Mutating a minibinder against a cAMP-binding domain

The target was a Bacteroidota cAMP-binding domain, from CRP or a regulatory subunit of cAMP-dependent protein kinases: MTQSITMPHINDPEADLLEILGFIIPLPTPMQNRVKEESLIETFERKKILLSPGEIARRIYFIRSGFMRAYFIDEDGKECTTWFRGKGDLMISVTSFFTQQPAQEYIEVLQDSKVQSLTWLELNAYYADFKEANLIGRILIQKYYILSAESAILLRTQRPEHRYDMLLQNHPEIEQQTTQQNIASYLGISRETLSRIRRKKAKMCHQTQNR

The starting binder was a 77-residue helical miniprotein: MEEDAREFLKLLKSFAEIVTEPGDYESKSQAEKAKRDLESFFALTSWFIEQNPEILEEAEEVYKEAIKKIRKKIKKK

The two are predicted to dock like this:
Amino acid sequence: MTQSITMPHINDPEADLLEILGFIIPLPTPMQNRVKEESLIETFERKKILLSPGEIARRIYFIRSGFMRAYFIDEDGKECTTWFRGKGDLMISVTSFFTQQPAQEYIEVLQDSKVQSLTWLELNAYYADFKEANLIGRILIQKYYILSAESAILLRTQRPEHRYDMLLQNHPEIEQQTTQQNIASYLGISRETLSRIRRKKAKMCHQTQNR
Amino acid sequence: MEEDAREFLKLLKSFAEIVTEPGDYESKSQAEKAKRDLESFFALTSWFIEQNPEILEEAEEVYKEAIKKIRKKIKKK
Repeated sequence: MTQSITMPHINDPEADLLEILGFIIPLPTPMQNRVKEESLIETFERKKILLSPGEIARRIYFIRSGFMRAYFIDEDGKECTTWFRGKGDLMISVTSFFTQQPAQEYIEVLQDSKVQSLTWLELNAYYADFKEANLIGRILIQKYYILSAESAILLRTQRPEHRYDMLLQNHPEIEQQTTQQNIASYLGISRETLSRIRRKKAKMCHQTQNR
Repeated sequence: MEEDAREFLKLLKSFAEIVTEPGDYESKSQAEKAKRDLESFFALTSWFIEQNPEILEEAEEVYKEAIKKIRKKIKKK
């Protein structure tokens, strides 16, 4: 059971960072104003690479709209997709951003995206200046832990069919937002195996709809 | 402050158990994903723990031991 950080405005075309954070706890007006003044709103086109190995992740991103992934290249030269992130999600290279060391992964824009971002220095200043930022950080880490733990358990204990079902639950529109190659890479299976799983699922769904 | 750092250490320990205690990894790529997830979580929790050097040292030990365990699970055929 995991859902995007996006909350009660699921039908809005864009997620709003302050609204989502305010859902977690009430934010003092000075904090809200500072986020509005300091954060940067940008757009990125599909296929743009936001981060490559060797670069330092200087900004933490909130996805107001769009879809992105992180991936690395394994020793056999194959892409391994680690995460998908969409509307309402944070998107960063966690190791690179929080350590300010070179990244070991790519971040790729999969659909035209609008983001809101802060620098590492701005984030640290919020933690120094607002106790609410520290509480939010603690809550988000716990949510990140739950999501990561569930993913790690599924990867090691569940068949690819179940992992695919969970992916669809978390990202219901994913098949319109990225390629089958990227999905297969995320699931740790071949494109052929994914095709077989998809055909099997489509047959079951057709039988259910006819009832 | 120290209570917050202890809470983050508990979360790191719990995550380390999750990525090391269930069975073996089916492939090097799955183990590599697990290592990257652990590294990410360690980096994130260390950022919050940094002002508590005794707790950070304990977190580093947890991280190093978990990496060793994951490596052992990769070496199986």

The binder's first helix lay along target Arg138, Ile141 and Tyr145, and the following loop met target Arg156. Its second helix ran from target Phe72 to a hydrophobic patch around Phe98 and Tyr127. All structures and binding outcomes here were computed, with no experimental measurements behind them.

The first mutant had isoleucine in place of Gln30, a second-helix residue that rested against target Leu155. The calculation favored it, and it became the parent sequence, the base for further mutations. Ile30 touched target Gly188, and binder Glu26 gained a salt bridge to target Arg163, so the nonpolar side chain may have helped seat the neighboring loop.

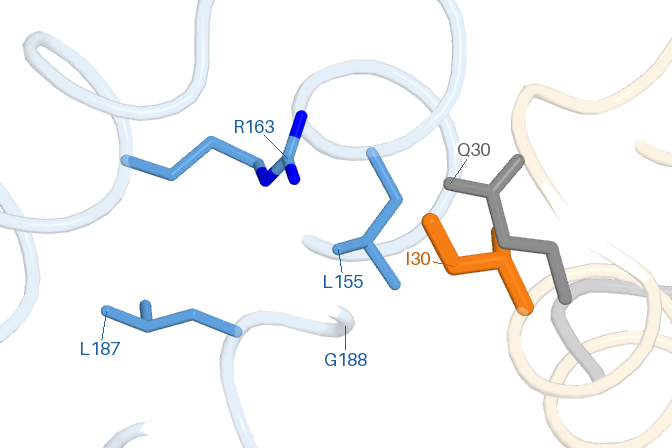
Isoleucine (orange) in place of binder Gln30 (gray), with target Leu155, Arg163 and Gly188 in blue. Only one of the repeated predictions is pictured each time, with dashes for its possible hydrogen bonds; only those that persist from model to model count as bonds in the text.

Alanine in place of Leu11 shortened a first-helix side chain lying on target Tyr145. This was predicted to be harmful. Alanine still reached the tyrosine and added a backbone hydrogen bond to it, but probably covered less of the ring.

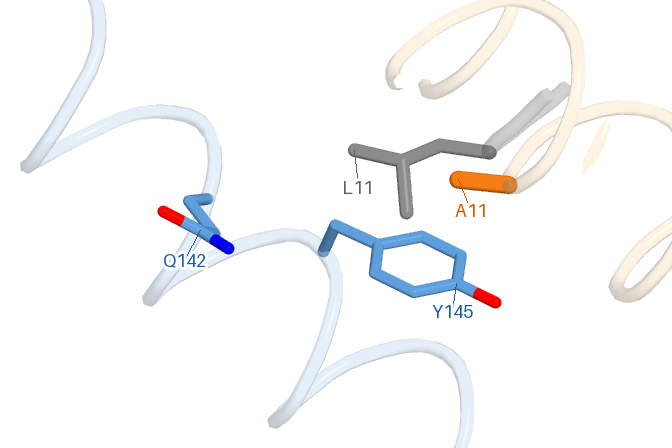
Alanine in place of binder Leu11, beside target Gln142 and Tyr145.

Next came aspartate in place of Tyr25 and glutamate in place of Ile30. The loop tyrosine had packed against and hydrogen-bonded to target Arg156, while the isoleucine met target Gly188. The mutant was expected to be a weaker binder. Asp25 found no steady partner, Glu30 only grazed the target, and the salt bridge to target Arg163 disappeared. Trading packing for charge at either position could have been responsible.

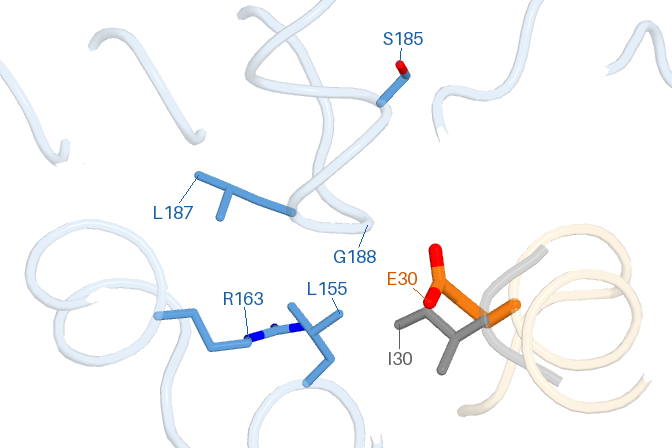
Glutamate in place of binder Ile30, near target Leu155, Arg163 and Gly188.

Aspartate in place of Tyr25 was then paired with tyrosine in place of Ile18, which sat in the first helix against target Ala149, Ala152 and Ile153. By the model, this mutant was far less likely to bind. Tyr18 kept target Ile153 and made a backbone hydrogen bond to Arg156 but lost both alanines, and Asp25 again lacked a partner. The ring may have been too bulky there, though neither mutation was tested alone.

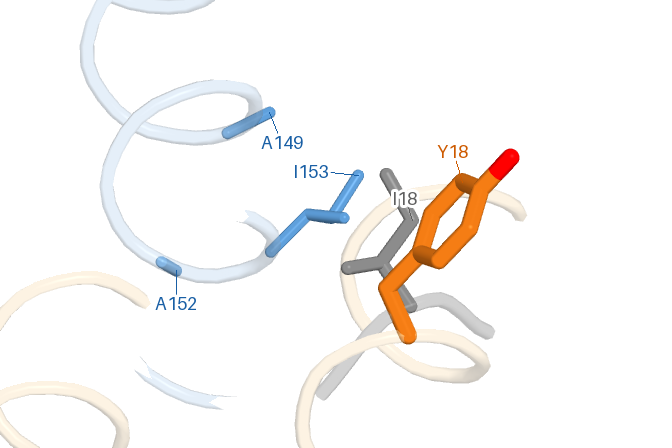
Tyrosine in place of binder Ile18, with target Ala149, Ala152 and Ile153.

Another mutant carried lysine in place of Glu21, a loop residue with a backbone hydrogen bond to target Arg156, and tyrosine in place of Phe41, which touched target Tyr144, Tyr145 and Ser148 from the second helix. The pair was predicted to be harmless, but was not kept. The loop's bond survived, as suits a backbone interaction, and Tyr41 still met both target tyrosines.

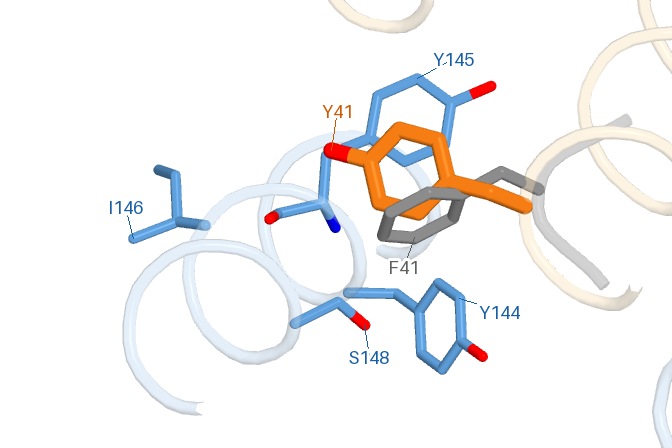
Tyrosine in place of binder Phe41, among target Tyr144, Tyr145 and Ser148.

Also in the second helix, glycine went in place of Ser40, which touched target Val94, and tyrosine in place of Phe48, which touched target Tyr127 and Ile141. Expected to be a stronger binder, this became the parent sequence. Gly40 made little contact, whereas Tyr48 kept the old packing, reached target Arg138 and hydrogen-bonded to target Asn134. A hydroxyl plausibly suited the patch's polar rim, although this mutant alone could not assign the credit.

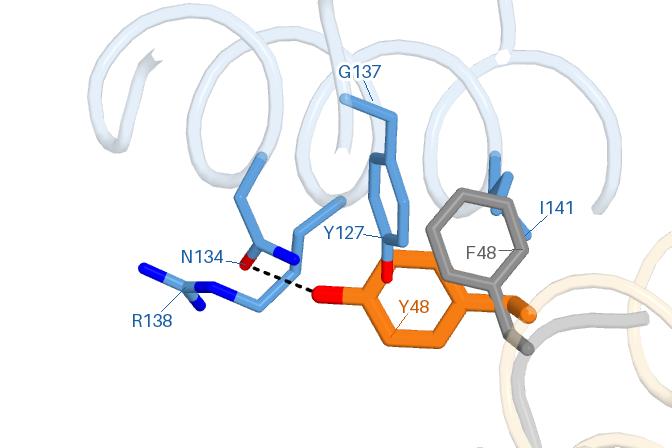
Tyrosine in place of binder Phe48, with target Tyr127, Asn134, Arg138 and Ile141.

Glutamate in place of Asp24, a loop residue without a steady partner, accompanied leucine in place of Asp37, which hydrogen-bonded to target Trp83 from the second helix. The calculation was indifferent, and the parent sequence stayed. Glu24 brushed target Arg156, and Leu37 lay against target Trp83, Ser151 and Ala152. New packing may have balanced lost hydrogen bonds.

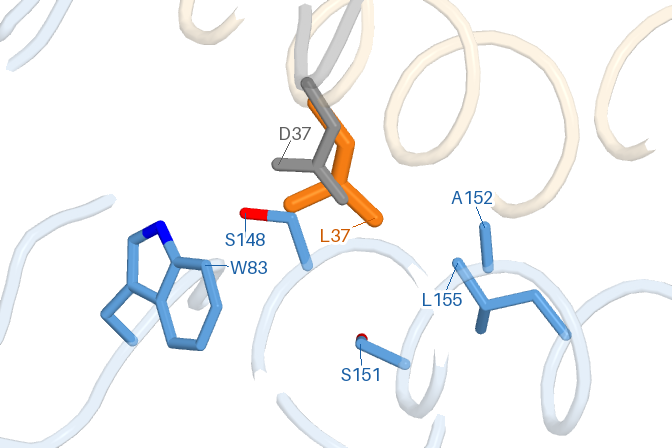
Leucine in place of binder Asp37, facing target Trp83, Ser151 and Ala152.

Glutamine in place of Glu32 and histidine in place of Lys33 altered second-helix neighbors that both touched target Phe72. The lysine also hydrogen-bonded to the backbone of target Thr81, Ser185 and Tyr186. The calculation strongly disfavored this mutant. Gln32 held its contact, but His33 shifted to target Thr82 and Leu155, suggesting that a short, rigid ring could not follow lysine's path.

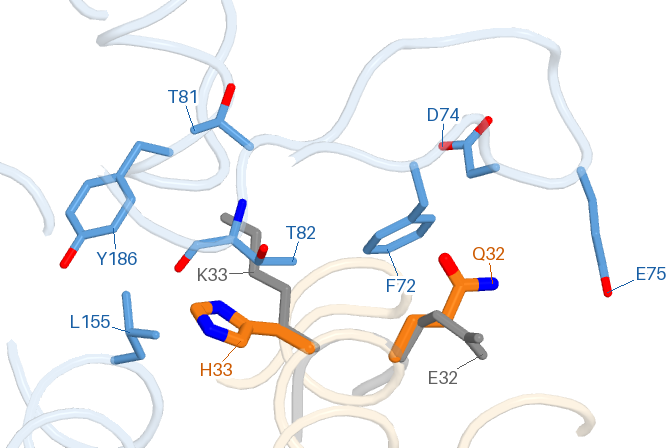
Histidine and glutamine in place of binder Lys33 and Glu32, near target Phe72, Thr82 and Leu155.

Methionine went in place of Arg36, a second-helix residue that leaned on target Phe72 and hydrogen-bonded to the backbone of target Gln104. Binding became less likely, by the model. Met36 packed against target Phe72 and Glu105, but its side chain could not donate that hydrogen bond, a likely source of the penalty.

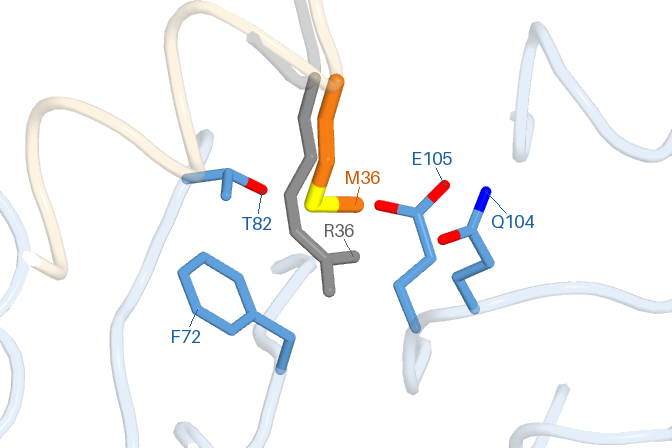
Methionine in place of binder Arg36, with target Phe72, Gln104 and Glu105.

Glutamine in place of Glu32 was then combined with methionine in place of Arg36, both at positions touching target Phe72. This was predicted to be harmful relative to the parent sequence. Both new residues still met that ring, but position 36 again lost its backbone partner, and glutamine apparently did not make up for it.

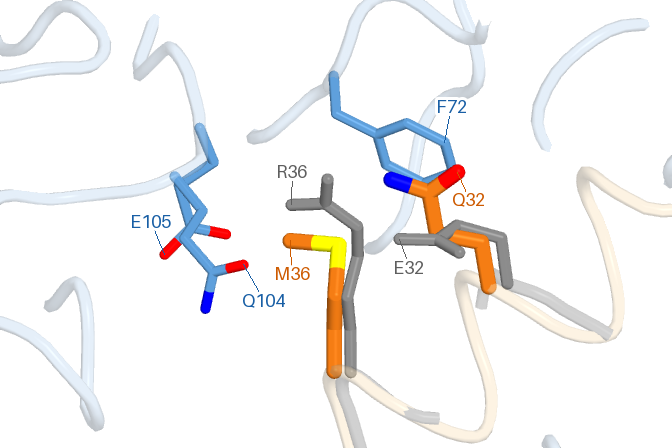
Methionine and glutamine in place of binder Arg36 and Glu32, beside target Phe72, Gln104 and Glu105.

Leucine in place of Val19, which had a backbone hydrogen bond to target Arg156 from the first helix, came with histidine in place of Lys33. The result was expected to be a much weaker binder. Leu19 made only glancing contact, and His33 again abandoned lysine's partners for target Thr82 and Leu155. The repeat cast suspicion on histidine without isolating it.

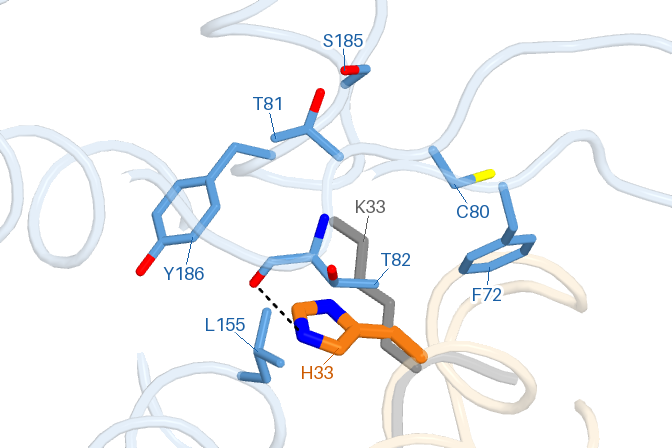
Histidine in place of binder Lys33, among target Phe72, Thr81, Thr82, Leu155 and Tyr186.

Phenylalanine in place of Tyr48 removed the hydroxyl bonded to target Asn134, leaving binder Gly40 as it was. The calculation disfavored this reversal. The ring still touched target Tyr127 and Ile141 but lost Asn134 and Arg138, supporting a contribution from the tyrosine itself.

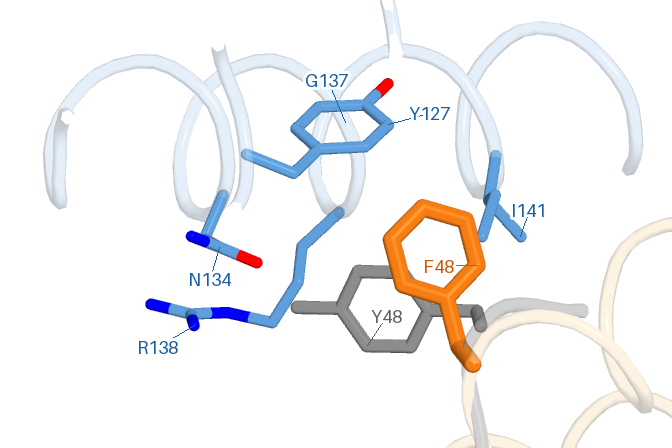
Phenylalanine in place of binder Tyr48, with target Tyr127, Asn134 and Ile141.

Leucine in place of Phe15, a first-helix residue on target Tyr145, Ser148 and Ala149, was tried with leucine in place of Asp37, the partner of target Trp83. This mutant was more likely to bind, by the model, and became the parent sequence. Leu15 retained only target Ser148, while Leu37 packed against target Trp83, Ser151 and Ala152. Binder Ile18 and Phe41 picked up target Ala152 and Ile141, respectively. Since Leu37 had been neutral alongside Glu24, the smaller residue at 15 perhaps let the helices settle, alone or together with Leu37.

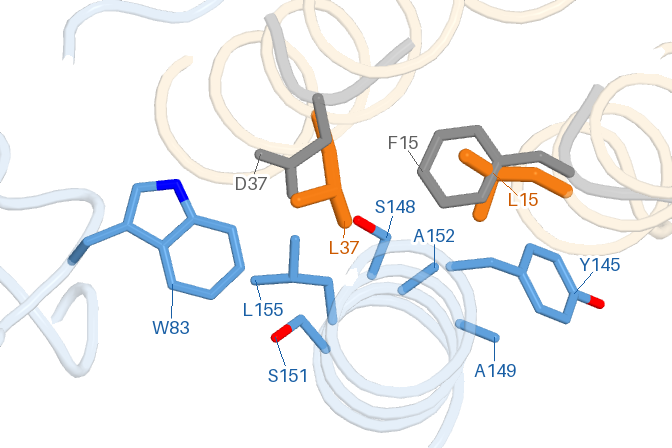
Leucines in place of binder Asp37 and Phe15, near target Trp83, Tyr145, Ser148 and Ala152.

Arginine in place of Ser14, which hydrogen-bonded to target Tyr145, was paired with isoleucine in place of Lys33, which now touched target Phe72, Cys80 and Leu155 besides bonding to the target backbone. Predicted binding was about the same, and neither was kept. Both positions lost their hydrogen bonds but preserved their packing. Fit against target Phe72, which histidine had lost, may therefore have mattered more at 33 than lysine's bonds.

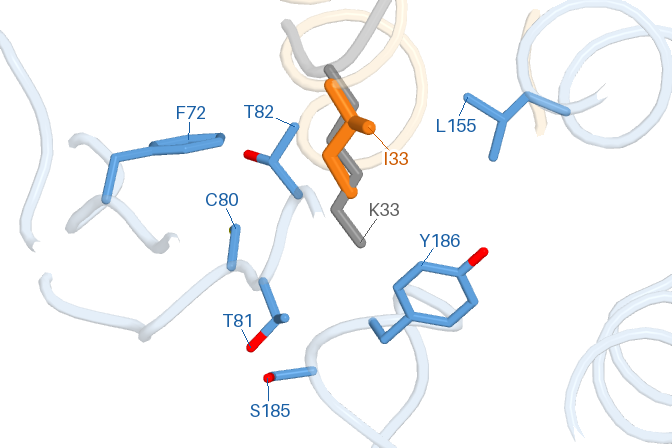
Isoleucine in place of binder Lys33, with target Phe72, Cys80 and Leu155.

Isoleucine in place of Tyr25 changed the loop side chain resting on target Arg156. It was predicted to be harmless, and the parent sequence stood. Ile25 maintained the packing that aspartate had lost, suggesting that nonpolar bulk sufficed.

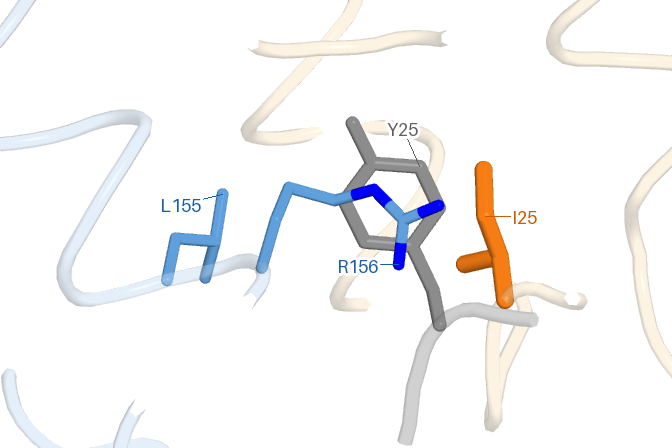
Isoleucine in place of binder Tyr25, beside target Leu155 and Arg156.

Isoleucine went in place of Leu37, which lay on target Trp83, Ser151 and Ala152, and aspartate in place of Glu39, which skimmed target Thr95. The calculation had no clear preference, so neither was adopted. Ile37 exchanged target Trp83 for Ser148, perhaps an even trade, and Asp39 remained peripheral.

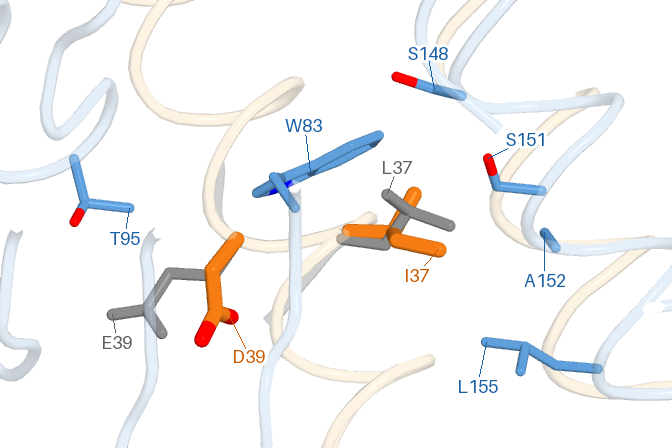
Isoleucine and aspartate in place of binder Leu37 and Glu39, near target Trp83, Thr95 and Ser151.

Tyrosine in place of Phe8, a first-helix residue on target Arg138 and Ile141, came with phenylalanine in place of Leu37, next to target Trp83. The mutant was about as likely to bind, by the model, and was set aside. Tyr8 kept the same partners, and Phe37 additionally reached target Thr82 and Leu155. Hydrogen bonds lost elsewhere may have offset that packing.

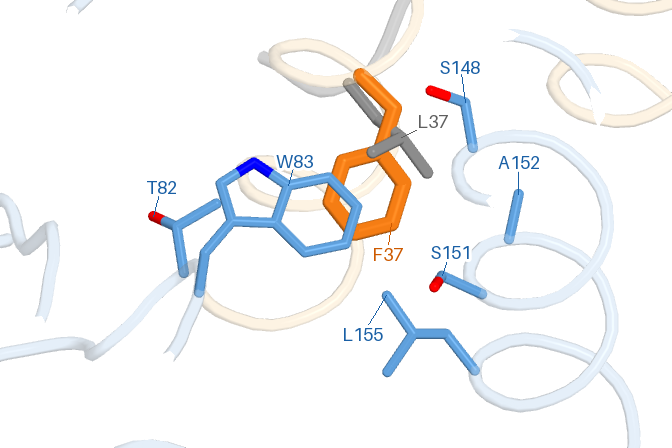
Phenylalanine in place of binder Leu37, with target Thr82, Trp83, Ala152 and Leu155.

The best design carried Leu15, Ile30, Leu37, Gly40 and Tyr48, had a confidently modelled interface, and was strongly favored over the start by the calculation: MEEDAREFLKLLKSLAEIVTEPGDYESKSIAEKAKRLLEGFFALTSWYIEQNPEILEEAEEVYKEAIKKIRKKIKKK

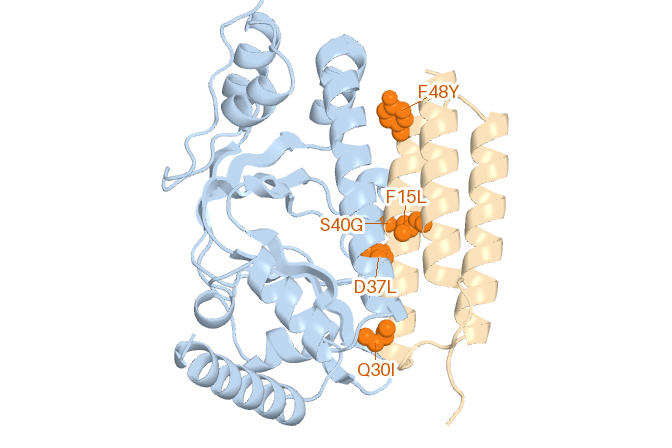
The final complex, with the target pale blue, the binder pale orange and side chains that differ from the start as orange spheres.

Against this target, the predictions favored broad nonpolar packing with polar groups at its edges. On the binder's first helix, that meant leucine at 11 against target Tyr145 and isoleucine at 18 against target Ala149 and Ile153, with leucine at 15 favored together with Leu37. The loop did best with tyrosine or isoleucine at 25, against target Arg156.

On the binder's second helix, the predictions favored isoleucine at 30, lysine or isoleucine at 33, arginine at 36 and a hydrophobic side chain at 37, where several shapes were tolerated. An aromatic ring at 41, with the unmutated Leu44 and Trp47, covered the hydrophobic patch. Tyrosine was preferred at 48, although its bond to target Asn134 was absent from the final model. The clearest things to avoid were alanine at 11 and methionine at 36. Histidine at 33, aspartate at 25, glutamate at 30, tyrosine at 18 and leucine at 19 appeared only in disfavored pairs, so their individual blame was less certain.